User: The target is ADP-ribose pyrophosphatase from a Bacillota bacterium: MELRETLIGSEYFFHGMINMRLDQVRTPNGSIAQRVVAEHPGAAAIVTVNQDGRLVLVRQYRHPIGRELLEIPAGKLDGGEPPEQCAVRELSEETGLQPIELLELGKIVTAPGFCNEGITLFFARGVPQQGAKASQDADEFIEIELLEVEQAFSAITQGQIIDAKTICGLMMARAKGLL
The starting minibinder is: SETFEFEGEDADDLQEFVERLRELVRKVAGDEEDLQQAAAVGAYLLSHYDLSAEEIERIINAVLNQ

Modelled complex:
């Protein structure tokens, strides 16, 4: 049995940072069905090792979770921006680092049952931007945290790192021999 | 139907969003799975605003019961 559903049409109900739309599809058995979709612009995230060999993470409060989370630098794509450009920009904005080596690790999807968000994951070796300081939007409060590689993996198994893109990025980088 | 008053810089966006979500829910009202998907998508989008989980739940319930 073919599993693909064929898009018949889409109607948008909201446009914002995330769009809300209703798709009409033809299912494999010929029936017509509706699919409510959160349409996400996509994101990039970047596993970064500094010159000392330590992972560069950020800590910030995540209101829906009700606690601070430890994460790799990441952000949403800006209008048509390539994921690698987004990763470099977000690394600079959140940590003040720039990559001297940049590799794509792969892609993940975060909530495919209702949202088309894809996150492109990168690995970089980072150095300070010359003469620049990390800058943050007025409503962003982020602290840099440096961990030894094995400290980060212990934090995953102990439940101290629970952010999915961070776990995936660290595991993918390790599997590729980069950590 | 229940109305909501939002404050702060997001107030206009939240008002528009709730109105659009009500329209979507009316369009899919004949199918329970579609209603559940609209609720999930609605809650997901609301989570990007400064709202508590309790506030989000109240909004979603009101929209579903319109």
How does it sit?

Model: All structures and outcomes here are computed, and none is confirmed by experiment. The binder's first helix lies across target strand residues Phe13, Phe14, Met20 and Leu22. Its second helix sets Val41 and Tyr44 against a largely hydrophobic target patch that includes Ile18, Val36, Ala38 and Phe114.

User: Does S47N make the binder bind better?

Model: No, it is predicted to bind worse. Binder Ser47, in the second helix, only grazes target Pro64. The mutant cannot be placed reliably, so the cause is unclear.

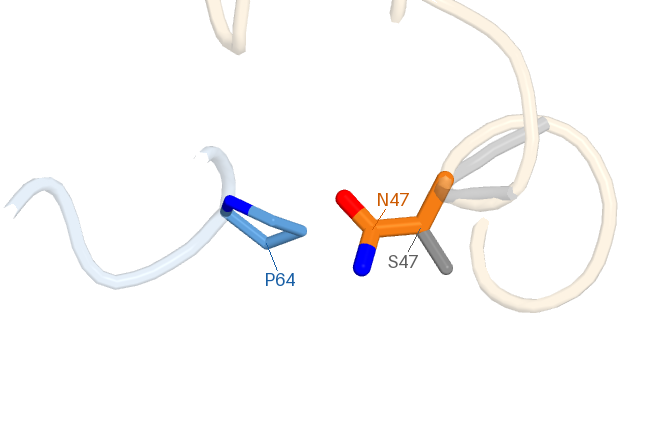
S47N overlaid on the earlier pose near target Pro64, with the old side chain gray, the new one orange and target residues blue. Dashes in these pictures mark polar contacts in a single prediction; only those that persist from model to model count as bonds in the text.

User: Is R20W bad news for binding?

Model: Yes, the prediction is worse. Binder Arg20, in the first helix, rests against target Phe13, and the mutant has no dependable pose. A rigid indole may fit poorly where a flexible chain lies.

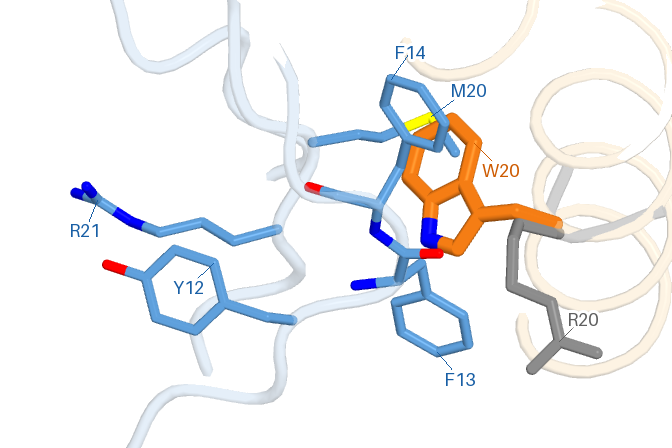
R20W overlaid on the earlier pose, near target Phe13, Phe14 and Met20.

User: True or false: D13A makes it a weaker binder.

Model: False; predicted binding barely shifts. Aspartate and alanine both just brush target Phe14 from the first helix, suggesting the charge matters little. The start remains the running best.

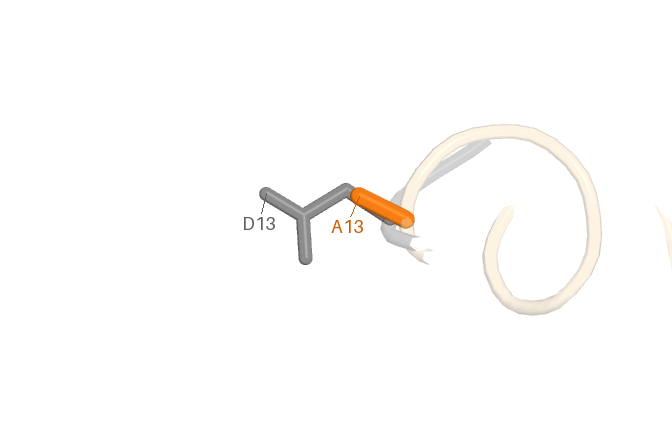
D13A, with no target residue close enough to draw.

User: Does V28F+Q37Y improve binding?

Model: No, predicted binding drops. Binder Val28, in the first helix, touches target Leu22, while Gln37, in the second, meets target Val36 and hydrogen-bonds to the Gly113 backbone. The mutant's placement is uncertain. The rings may crowd the interface, but neither edit can be blamed alone.

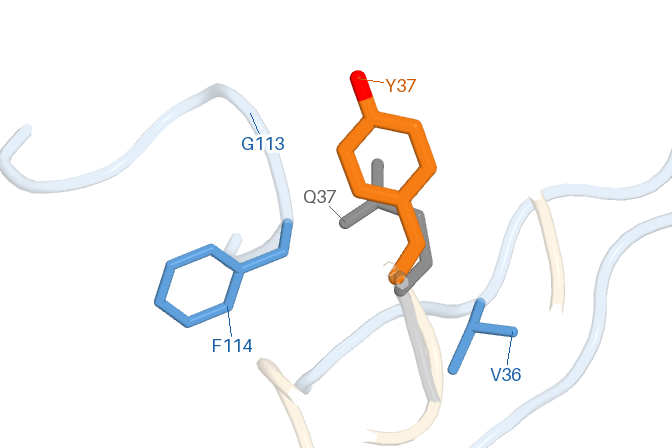
Q37Y overlaid on the earlier pose, near target Val36, Gly113 and Phe114.

User: Is D50G bad for binding?

Model: No, it is very good news in the prediction, and this mutant becomes the running best. Binder Asp50, in a loop, has no stable target contact. Glycine skims target His63, and binder Leu51 loses its backbone hydrogen bond to that histidine. These contacts don't explain the large gain; glycine's backbone freedom may ease the turn.

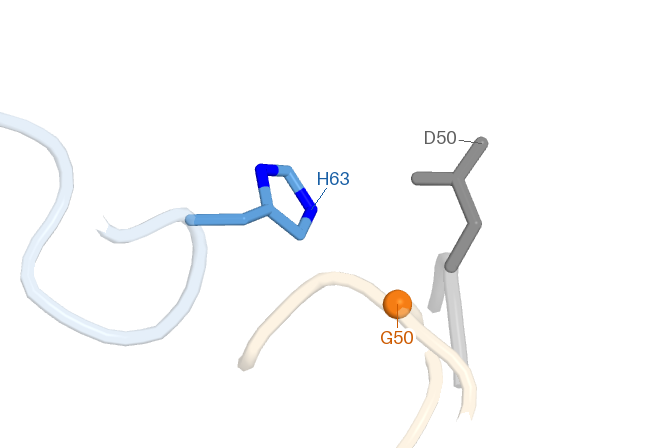
D50G beside target His63.

User: True or false: Y44W weakens binding.

Model: True, modelled binding becomes far weaker. Binder Tyr44 nestles among target Ile18, Ala38, His40, Phe114 and Cys115, and the mutant finds no convincing pose. The site may suit a phenol better than a larger indole.

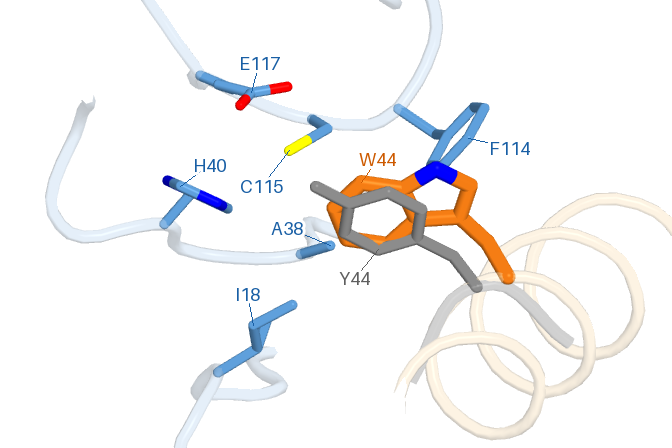
Y44W among target Ile18, Ala38, His40, Phe114 and Cys115.

User: Does A53V help it bind?

Model: No, it is predicted to bind far worse. Either side chain, on the third helix, scarcely reaches target Pro64. Binder Leu51 regains its hydrogen bond to target His63, while binder Tyr44 loses target His40. Branched valine, less suited to helices, may shift the binder.

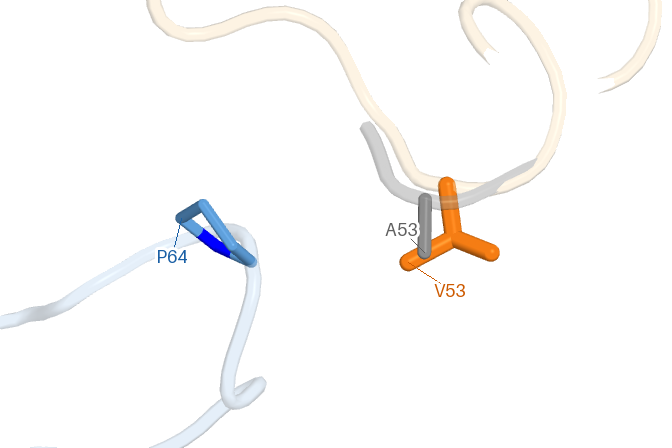
A53V beside target Pro64.

User: Is K27H+Q36R bad news?

Model: Yes, very bad news for predicted binding. Binder Lys27, in the first helix, forms a salt bridge with target Glu11 and touches Leu22; binder Gln36, in the second, has no lasting contact. With no trustworthy pose and both edits made together, the cause stays open.

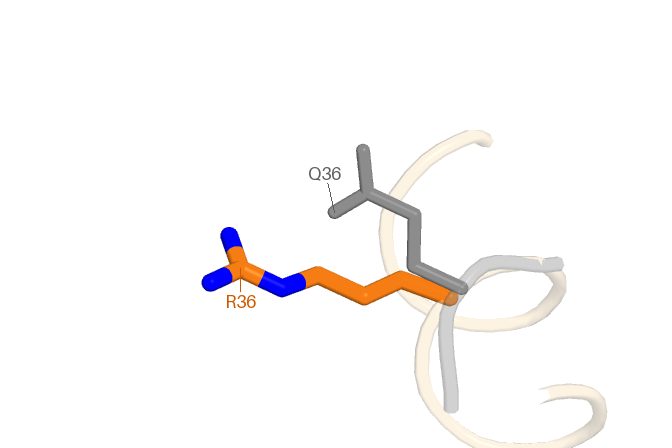
Q36R overlaid on the earlier pose, with no target residue close enough to draw.

User: True or false: D34L makes it a weaker binder.

Model: False, it is predicted to be far stronger, and the edit is kept. Binder Asp34, in the second helix, hydrogen-bonds to target Gln34, whereas leucine packs against it. Binder Arg20 and Lys27 gain contacts with target Phe14 and Phe13, respectively, and binder Gln37 moves its hydrogen bond from the target backbone at Gly113 to Val36. A nonpolar side chain may let both helices settle better against the strands.

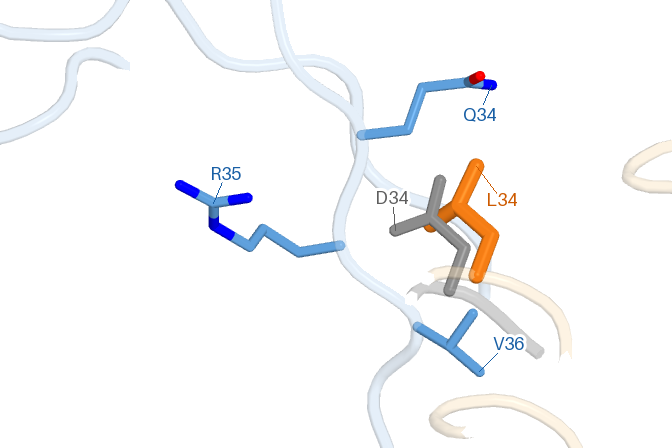
D34L near target Gln34, Arg35 and Val36.

User: Does Y49W strengthen binding?

Model: No, computed binding stays about the same. At the end of the second helix, tyrosine leans on target Met17 and tryptophan on Phe14, which binder Glu16 stops touching. It looks like an even trade, and tyrosine stays.

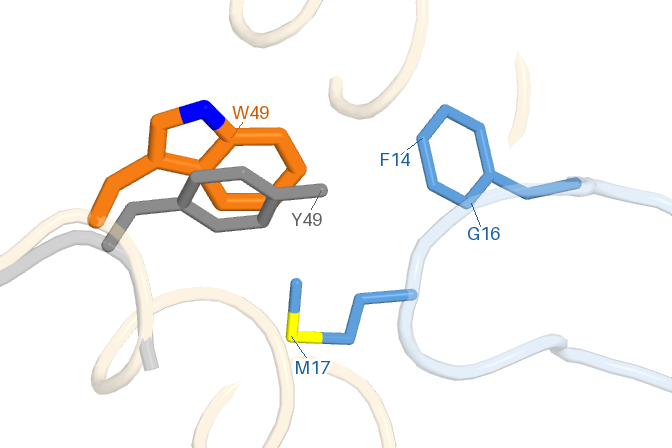
Y49W near target Phe14, Gly16 and Met17.

User: Is L45I+H48E bad for binding?

Model: No, it is good news: predicted binding improves, and both second-helix edits carry forward. Binder Ile45 keeps leucine's contacts with target Ile18 and Ala38 but swaps Phe14 for Met20. Binder Glu48, like histidine, touches target Ile18, and adds a salt bridge to Lys76. Binder Tyr49 also gains a hydrogen bond to the target's Met17 backbone. The charge pairing plausibly helps, though neither edit is tested alone.

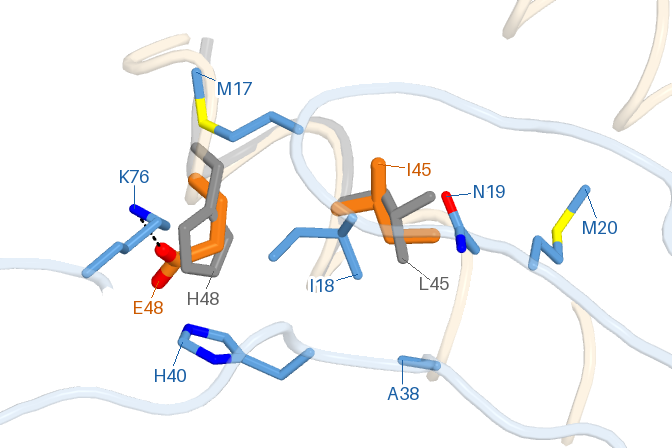
L45I+H48E near target Ile18, Met20, Ala38 and Lys76.

User: True or false: L34V weakens binding.

Model: False; modelled binding hardly moves, and leucine stays. Valine also lies against target Gln34, while binder Leu24 and Val28 pick up target Val36 and Leu22, respectively. Either aliphatic side chain seems to serve.

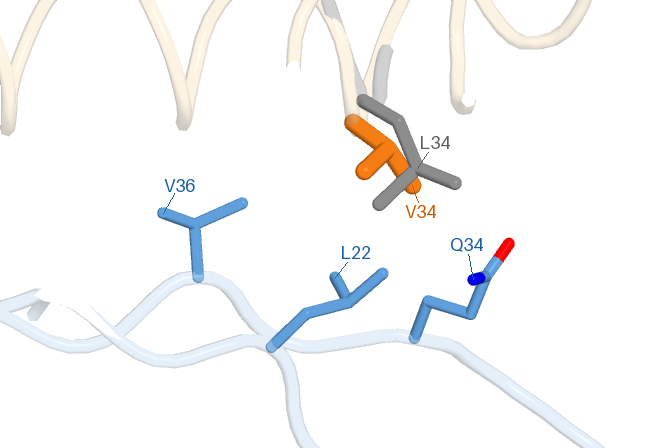
L34V near target Leu22, Gln34 and Val36.

User: Does E55L make it bind better?

Model: No, predicted binding is about level. Binder Glu55, in the third helix, only brushes target His63, and leucine makes no consistent contact. The edit is not kept.

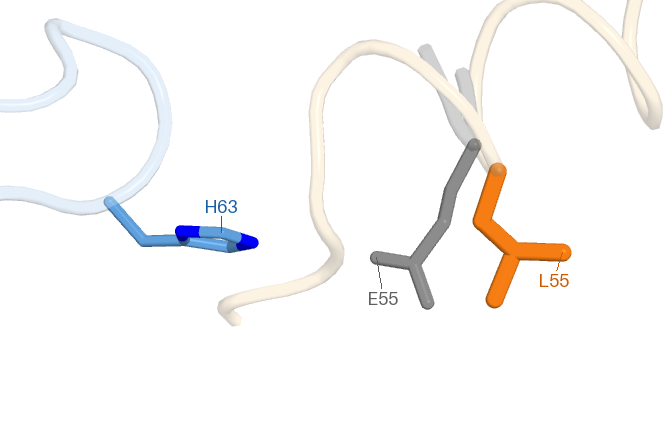
E55L near target His63.

User: Is Y44W bad news on the current running best?

Model: Yes, predicted binding is worse. Here tryptophan keeps tyrosine's contacts with target Ile18, Ala38, Phe114 and Cys115 and adds His40. Touching more need not mean fitting better, and both mutants suggest tyrosine's size or hydroxyl suits this site.

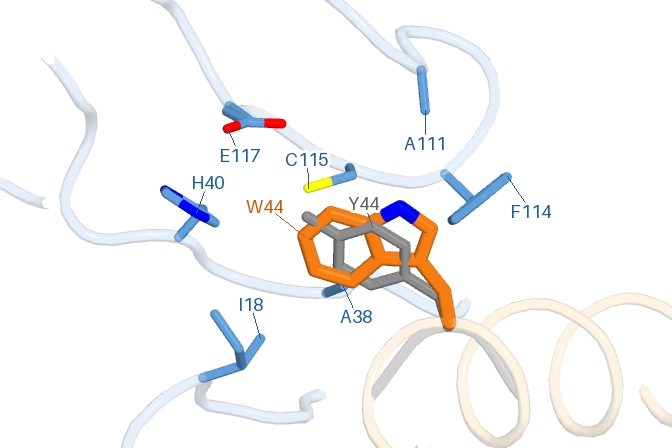
Y44W among target Ile18, His40, Phe114, Cys115 and Glu117.

User: True or false: E55N makes it a weaker binder.

Model: False; computed binding barely changes, so glutamate stays. Like leucine, asparagine gives up the faint contact with target His63, which suggests a peripheral position.

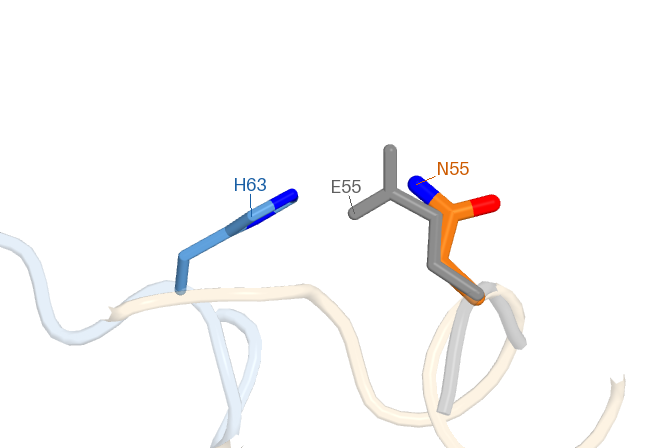
E55N near target His63.

User: Does K27I improve binding?

Model: No, predicted binding stays about the same, and lysine is retained. Isoleucine still touches target Phe13 but loses Leu22 and the Glu11 salt bridge, while binder Tyr44 gains a hydrogen bond to target Glu117. The bridge may be dispensable, or its loss offset.

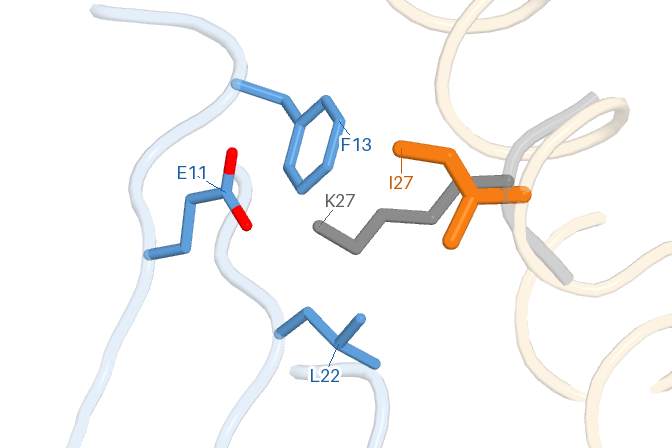
K27I near target Glu11, Phe13 and Leu22.

User: Which design ranks highest overall?

Model: The one carrying D34L+L45I+H48E+D50G, predicted to bind far better than the start, with a confidently modelled interface: SETFEFEGEDADDLQEFVERLRELVRKVAGDEELLQQAAAVGAYILSEYGLSAEEIERIINAVLNQ

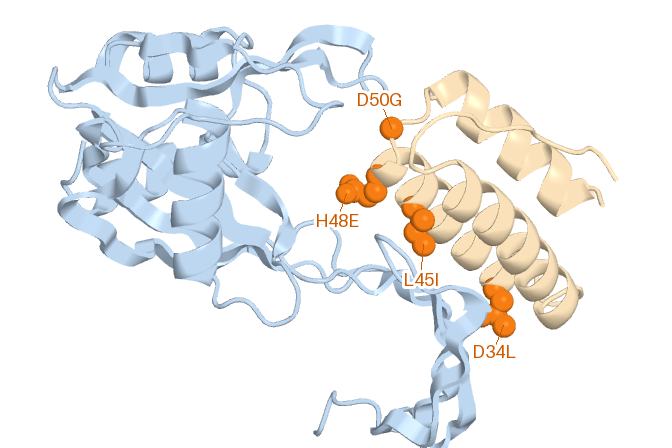
The final complex, with the target pale blue, the binder pale orange and side chains that differ from the start as orange spheres.

User: What does this target want from a binder?

Model: The predictions favor a hydrophobic face with polar partners at its edge. Binder Phe17, Arg20, Leu21 and Leu24 together cover target Phe13, Phe14, Met20 and Leu22. Binder Val41, Tyr44 and Ile45 fill the patch around target Ile18, Ala38 and Phe114.

They also favor an aliphatic side chain at binder position 34, glycine in the loop at 50, and Ile45 together with Glu48, which pairs with target Lys76. On the binder, position 55 accepts leucine or asparagine, 13 alanine, 27 isoleucine and 49 tryptophan, with little predicted effect.

The predictions argue against tryptophan at binder positions 20 and 44, asparagine at 47, valine at 53, and the pairs V28F+Q37Y and K27H+Q36R.